User: The target is the HicA toxin of an Alphaproteobacteria toxin-antitoxin system: MEKEAKTDAELEDMILQRLLIGGVFVSVRRDEILGWRPMVVTAPKHTRNAQELADKIAAELRKKFTLKD

The starting binder is a nanobody, numbered sequentially along its chain: QVQLVESGGGLVQAGGSLRLSCAASGSVSNIIFMGWYRQAPGKQRELVAAIGKYGATRYADSVKGRFTISRDNAKNTVYLQMNSLKPGDTAVYYCNLIQRRGRDQEDYWGQGTQVTVSS

Computed backbone of the complex, before any changes:
Amino acid sequence: MEKEAKTDAELEDMILQRLLIGGVFVSVRRDEILGWRPMVVTAPKHTRNAQELADKIAAELRKKFTLKD
Amino acid sequence: QVQLVESGGGLVQAGGSLRLSCAASGSVSNIIFMGWYRQAPGKQRELVAAIGKYGATRYADSVKGRFTISRDNAKNTVYLQMNSLKPGDTAVYYCNLIQRRGRDQEDYWGQGTQVTVSS
């Protein structure tokens, strides 16, 4: 199945609305091995697992979506 | 700028109910999600409930079955219905809003509303 290309902002918002964690910002960046990956840019101390959750969400999204040029 | 105003807090006896409201005003744009956090004295701020723009929800285990988050998109308002309140629910409750405005991700917090549950 061919994947649909999405902008970084679109992938970021898809991750954010699945995380549902306040105080977390996400930046989607190109990755040489995975194609793209999320980076949690800021997370409050009470949300220590934000990057791990974002990575799990991204792994599911990556099945359908690539990062647009 | 977005302003968040919480209301509905107060003093209530254990077993009682309260309904919190949080209204967003100002430069409200593409809201990604809204939610409620709480902080009791000497404890870390913790998630209570959150609701996404398409209705997905997340609840803390300690409030599942007792609290319900809902959203009125037309009013940019989120509600927290709190039933079967316990003294352990005593805390300051903070509203949170994450939105997309152009290229920016924006994160806003209210000033909080006190909920006190007496035994």

Expert: All structures and binding outcomes here are computed rather than measured.

User: In the binder, Y54 in CDR2 rests against target Q17, and R103 in CDR3 forms a salt bridge with target D8. Does changing both to I do anything to binding?

Expert: Yes, it is predicted to weaken it greatly, leaving no reliable pose. Isoleucine replaces neither the ring nor the charge, and either loss could matter.

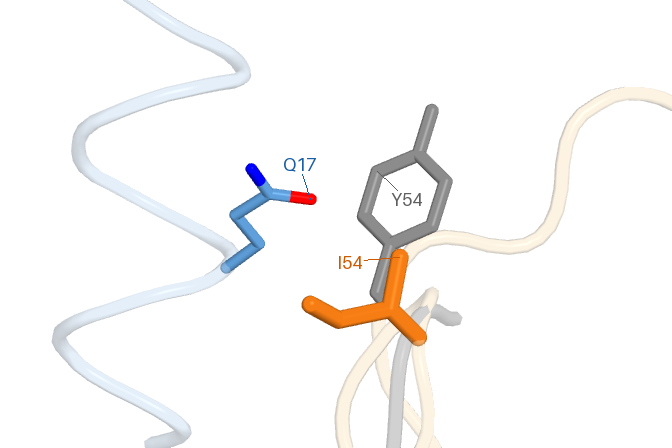
Y to I at position 54, overlaid on the starting pose near Q17, with the old side chain gray, the new orange and target residues blue. These views use one predicted model apiece and draw its polar contacts as dashes; the text counts only contacts that most of the models share.

User: Binder R58 hydrogen-bonds to the target's R18 and L19 backbone, R100 pairs with target E12 and D13, and Q105 bonds to target E12 and V26. What is the expected affinity change for R to I at 58, R to N at 100 and Q to Y at 105?

Expert: A large predicted decrease, with no dependable placement. Three polar anchors change together, so none can be singled out.

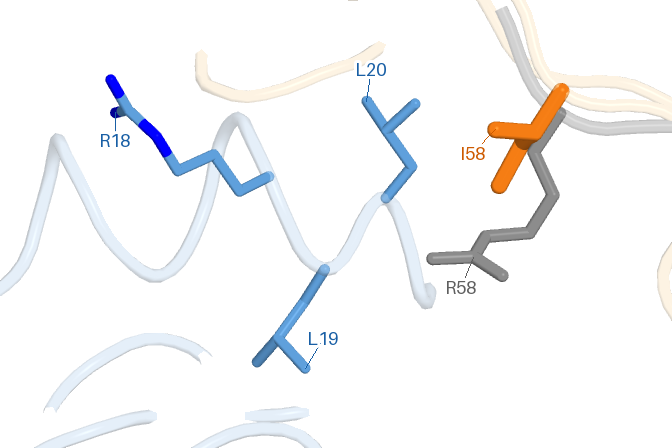
R to I at position 58, overlaid near target R18, L19 and L20.

User: What would Q to E at position 105 do alone? Besides those hydrogen bonds, the glutamine touches target L16.

Expert: Probably weaken binding severely, as the model finds no convincing pose. Glutamate lacks the amide's hydrogen-bond donor and would likely repel target E12.

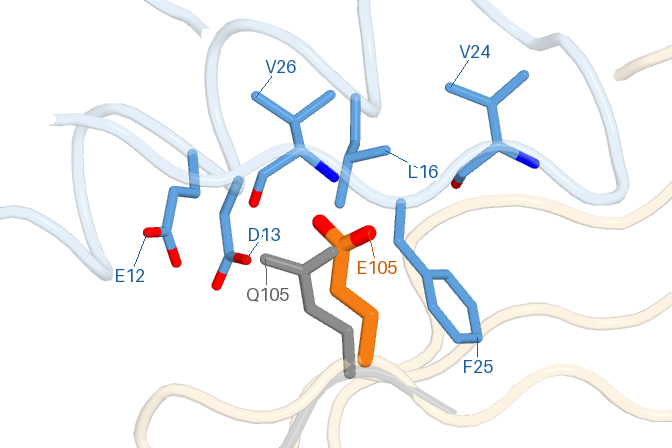
Q to E at position 105, overlaid near target E12, L16 and V26.

User: Binder F33 in CDR1 covers target L16 and L20 through G22, while D107 bonds to the target's G23 backbone and touches F25. With F to W at 33 and D to E at 107, how would it fare?

Expert: Likely far worse than the working design, with no settled pose. Both side chains grow, and either may crowd the target's loop.

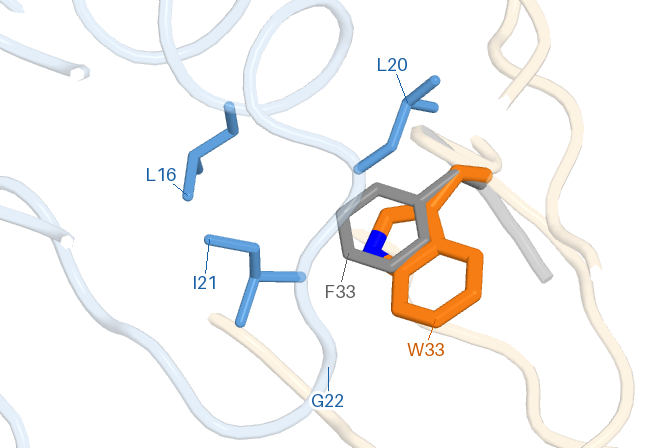
F to W at position 33, with target L16, L20, I21 and G22.

User: Binder I32 lies against target D13, L16 and Q17, G52 grazes target L20, and N96 grazes target G22. Do I to V at 32, G to H at 52 and N to F at 96 affect binding?

Expert: Yes, predicted binding drops sharply and the pose becomes uncertain. Lost helix contact or crowding by the new rings could be responsible.

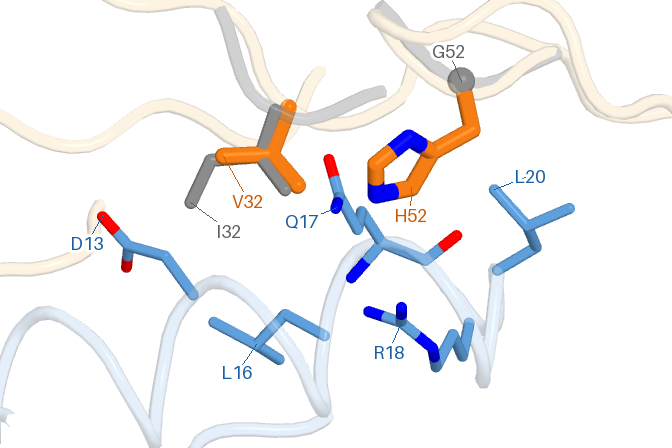
I to V at position 32 and G to H at 52, overlaid near target D13, L16, Q17 and L20.

User: What affinity change is expected from F to Y at 33, R to Q at 58 and D to E at 107? All three originals contact the target's L20 to G23 loop.

Expert: A steep computed decrease, without a trustworthy pose. Even modest substitutions may disturb this loop's fit when combined.

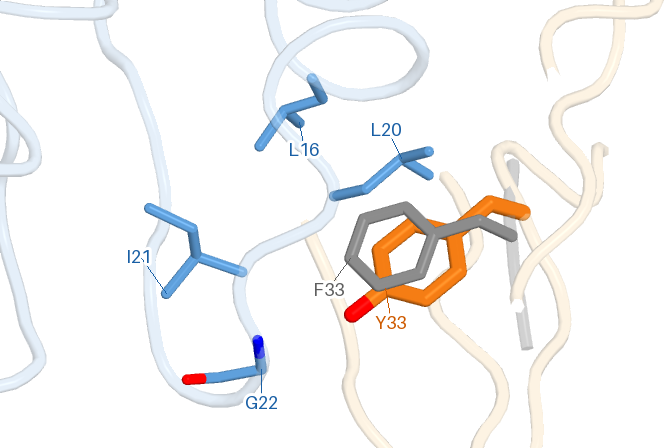
F to Y at position 33, with target L16, L20, I21 and G22.

User: What would you expect from R to Q at position 100 alone? The arginine touches target A9 and pairs with E12 and D13.

Expert: Probably much weaker binding, with no clear docking. Glutamine is polar but neutral, which suggests this acidic patch needs a positive partner.

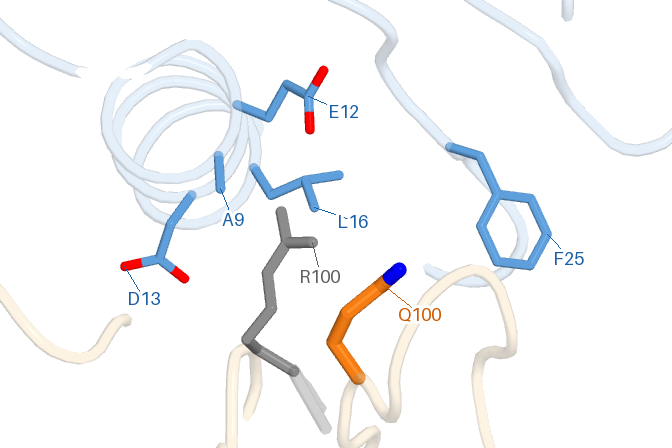
R to Q at position 100, with target A9, E12 and D13.

User: How would a variant with N to S at 96, R to F at 100 and D to I at 107 compare? The originals respectively brush target G22, pair with its acidic patch and bond to its G23.

Expert: Likely far worse, and its placement is unresolved. Losing the charge at 100 may be enough, obscuring the other mutations' effects.

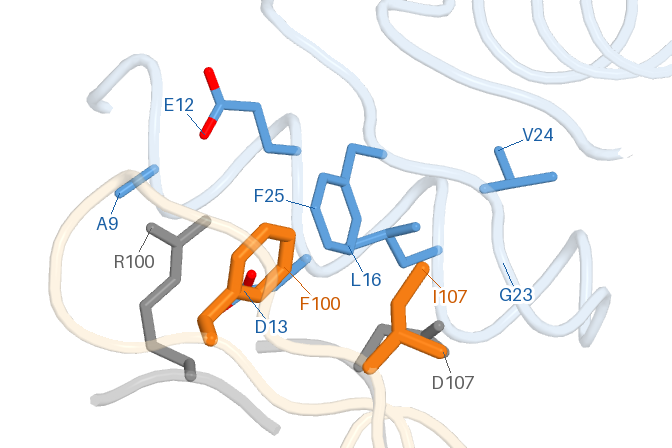
R to F at position 100 and D to I at 107, overlaid near target E12, D13, G23 and F25.

User: Do Y to R at 54 and A to E at 56 alter binding? The tyrosine meets target Q17, and the alanine only skims target L20.

Expert: Yes, modelled binding is much weaker, with no reliable pose. Losing the ring or placing a charge beside a leucine might explain it.

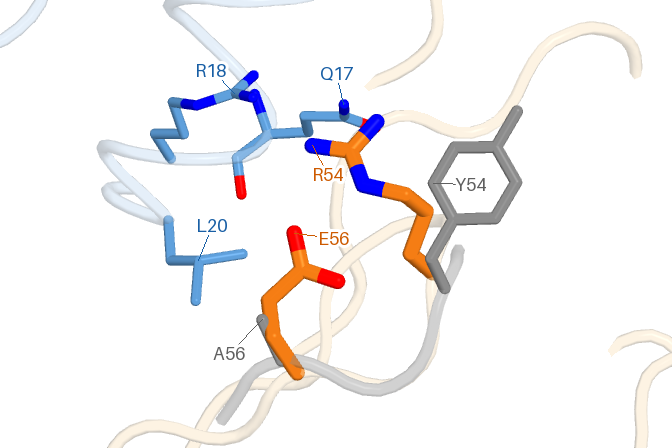
Y to R at position 54 and A to E at 56, overlaid near target Q17, R18 and L20.

User: What is the expected change for N to S at 96, beside target G22, with R to P at 100, opposite target E12 and D13?

Expert: A large predicted decrease, with the pose undetermined. Proline cannot form the salt bridges and may also distort CDR3.

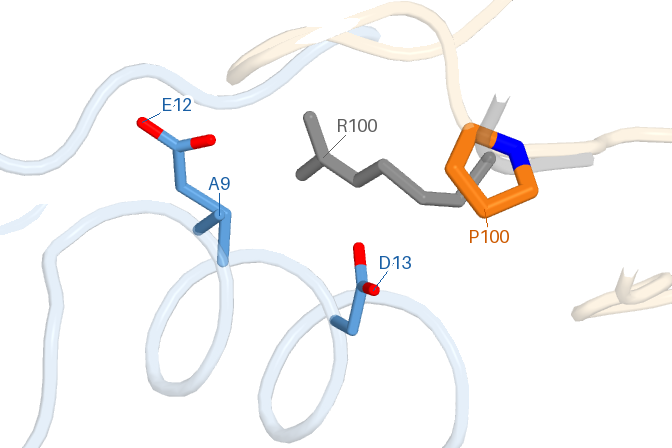
R to P at position 100, overlaid near target A9, E12 and D13.

User: What might R to I at 58 and E to Y at 106 do? The arginine holds the target's backbone and touches its L20, while the glutamate makes no lasting contact.

Expert: Probably weaken binding greatly, with no credible pose. The lost backbone bonds are the likelier cause, though position 106 could affect CDR3's shape.

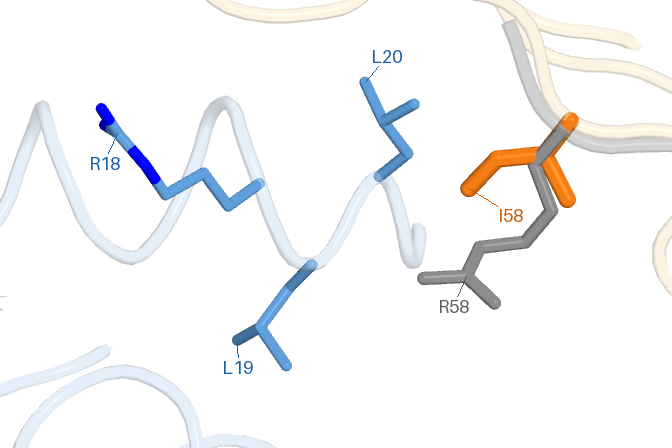
R to I at position 58, overlaid near target R18, L19 and L20.

User: Binder I98 in CDR3 sits against target G22. How would I to L at position 98 fare?

Expert: Likely far better, and this variant becomes the working design. L98 now contacts target L16 and F25. Leucine branches farther from the backbone, which apparently lets it reach this hydrophobic pair.

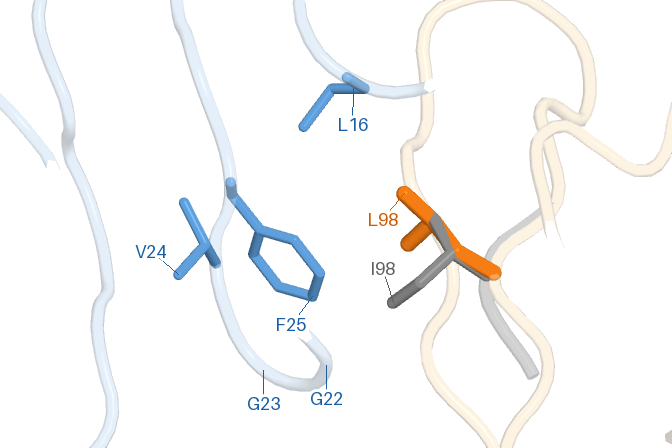
I to L at position 98, with target L16, G22 and F25.

User: Binder G52 lightly touches target Q17 and L20. Does G to T at position 52 change binding?

Expert: Yes, it is predicted to weaken it. T52 presses against target Q17 and binder Y37 gains a bond to the target's L20 backbone, but binder F33 loses target I21. The added bulk may shift the neighboring packing.

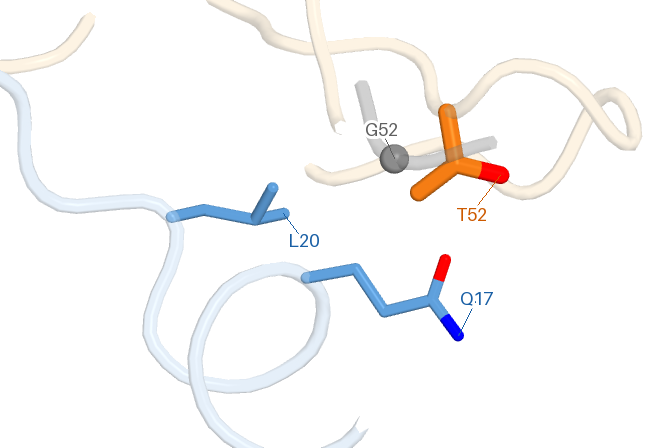
G to T at position 52, with target Q17 and L20.

User: What affinity change is expected for F to W at position 33 alone? The phenylalanine covers target L16, L20, I21 and G22.

Expert: A large computed decrease. W33 keeps the loop contacts but loses target L16, suggesting the larger ring fits poorly in these surroundings.

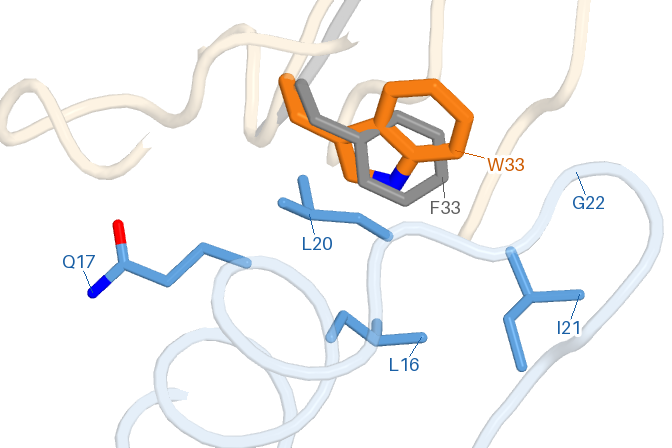
F to W at position 33, with target L16, Q17 and L20 through G22.

User: What would Y to F at 54, A to L at 56 and R to F at 58 do? These CDR2 residues lie along target Q17 through L20.

Expert: Probably weaken binding severely, leaving no dependable pose. Hydrophobic side chains cannot replace the backbone bonds of binder R58, though the cause is not isolated.

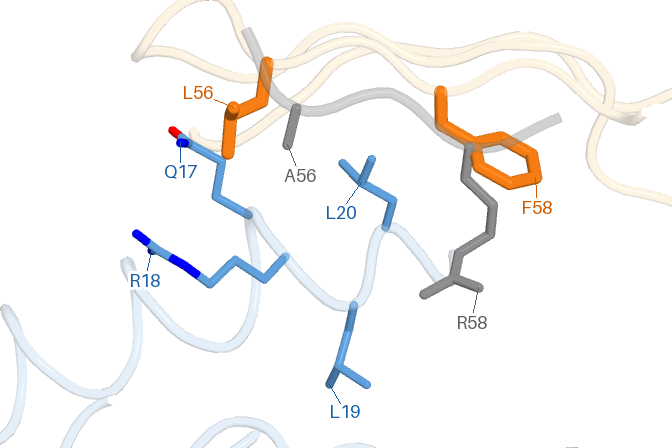
R to F at position 58 and A to L at 56, overlaid on or beside target Q17 through L20.

User: How would the binder fare with I to L at 32 and N to Y at 96? I32 contacts target D13, L16 and Q17, and N96 hardly reaches target G22.

Expert: Likely better, so both mutations join the working design. L32 keeps the same partners, while Y96 lies against target G22 and bonds to the G23 backbone. Binder F33 loses target L16 and G22, and binder W109 loses G22. The tyrosine may take over that surface, but either mutation could supply the gain.

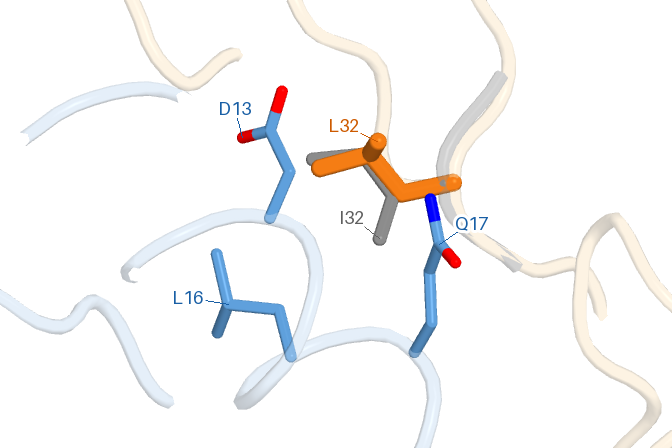
I to L at position 32, with target D13, L16 and Q17.

User: Binder F33 now contacts target L20 and I21, and G52 still skims target Q17 and L20. Do F to L at 33 and G to F at 52 affect binding?

Expert: Yes, predicted binding falls sharply. F52 contacts target Q17 and L20, but L33 scarcely reaches L20. Binder W109 regains target G22, while binder L32, Y37 and Y54 each lose a contact. The relocated bulk may displace the target.

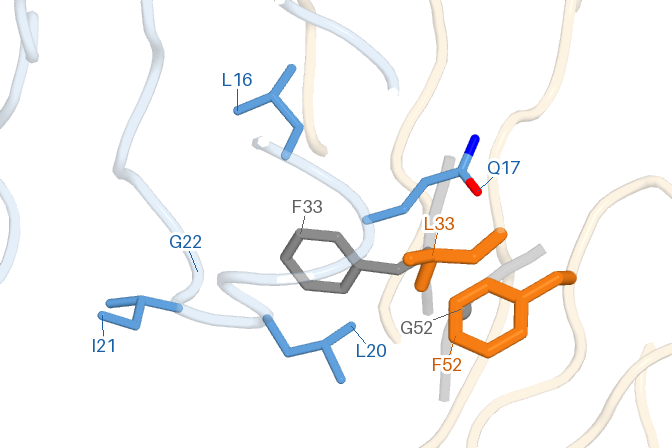
F to L at position 33 and G to F at 52, with target L16, Q17 and L20 through G22.

User: What change is expected from L to N at 32, R to L at 58 and R to H at 100? The originals contact the target's helix, L19 backbone and acidic pair, respectively.

Expert: A large predicted decrease, with no settled pose. Histidine is mostly neutral, so the salt bridges probably disappear, along with packing and backbone bonding elsewhere.

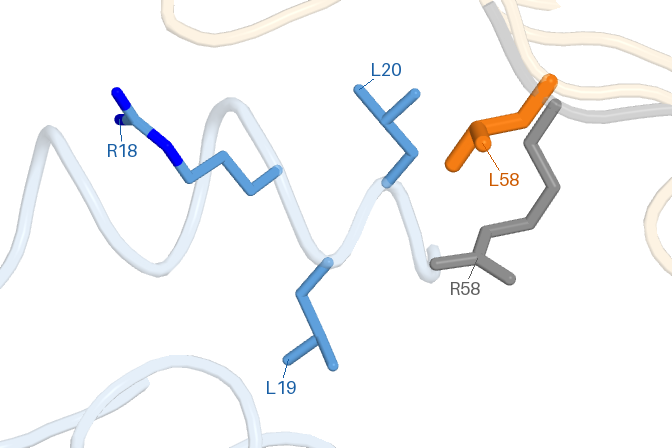
R to L at position 58, overlaid near target R18, L19 and L20.

User: What would F to W at 33, G to T at 52 and K to D at 53 do? F33 contacts target L20 and I21, while G52 and K53 only brush target Q17.

Expert: Probably strengthen binding, and all three are kept. W33 covers target L20 through G22, and T52 makes only light contact. D53 and the backbone of binder L32 both hydrogen-bond to target Q17. Since W33 and T52 each scored worse alone, the gain may depend on their pairing, on D53, or on the earlier mutations at 32 and 96.

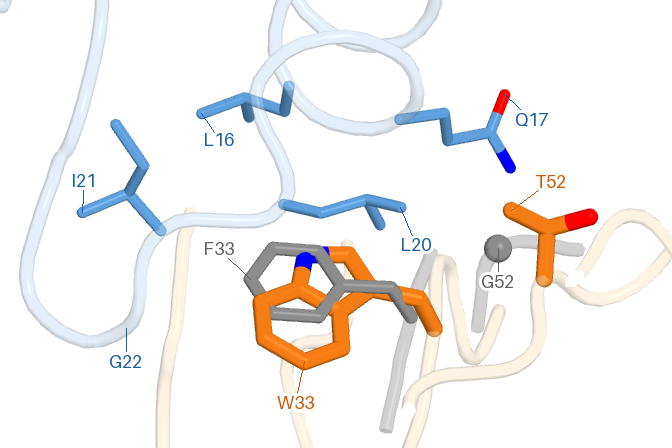
F to W at position 33 and G to T at 52, with target L16, Q17 and L20 through G22.

User: Which design is best overall?

Expert: That variant, carrying L32, W33, T52, D53, Y96 and L98. It is predicted to bind far better than the start, with a confidently modelled interface: QVQLVESGGGLVQAGGSLRLSCAASGSVSNILWMGWYRQAPGKQRELVAAITDYGATRYADSVKGRFTISRDNAKNTVYLQMNSLKPGDTAVYYCYLLQRRGRDQEDYWGQGTQVTVSS

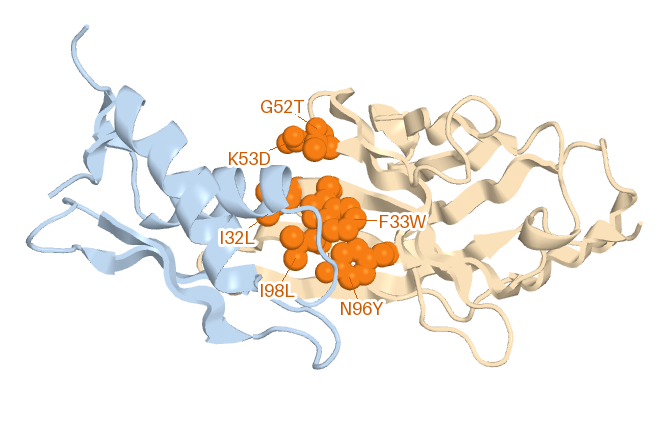
The final complex, with the target pale blue, the binder pale orange and the changed side chains as orange spheres.

User: What does this target want from a binder?

Expert: The predictions favor arginine at binder position 100 against target E12 and D13, glutamine at 105 for target E12 and V26, and leucine at 98 against target L16 and F25. Single mutations support each choice.

With less certainty, they favor leucine at 32 along the target's helix, aromatics at 33 and 96 over its loop, and aspartate at 53 and tyrosine at 54 beside its Q17. Binder Y37 and R58 supply bonds to the target's backbone, and D107 rests against target F25.

They argue against removing the charge at 100, putting an acid at 105, or making 58 hydrophobic, although 58 is only changed in combination. Extra bulk at 33 or 52 is best avoided as a lone mutation, since its predicted value depends on the surrounding residues.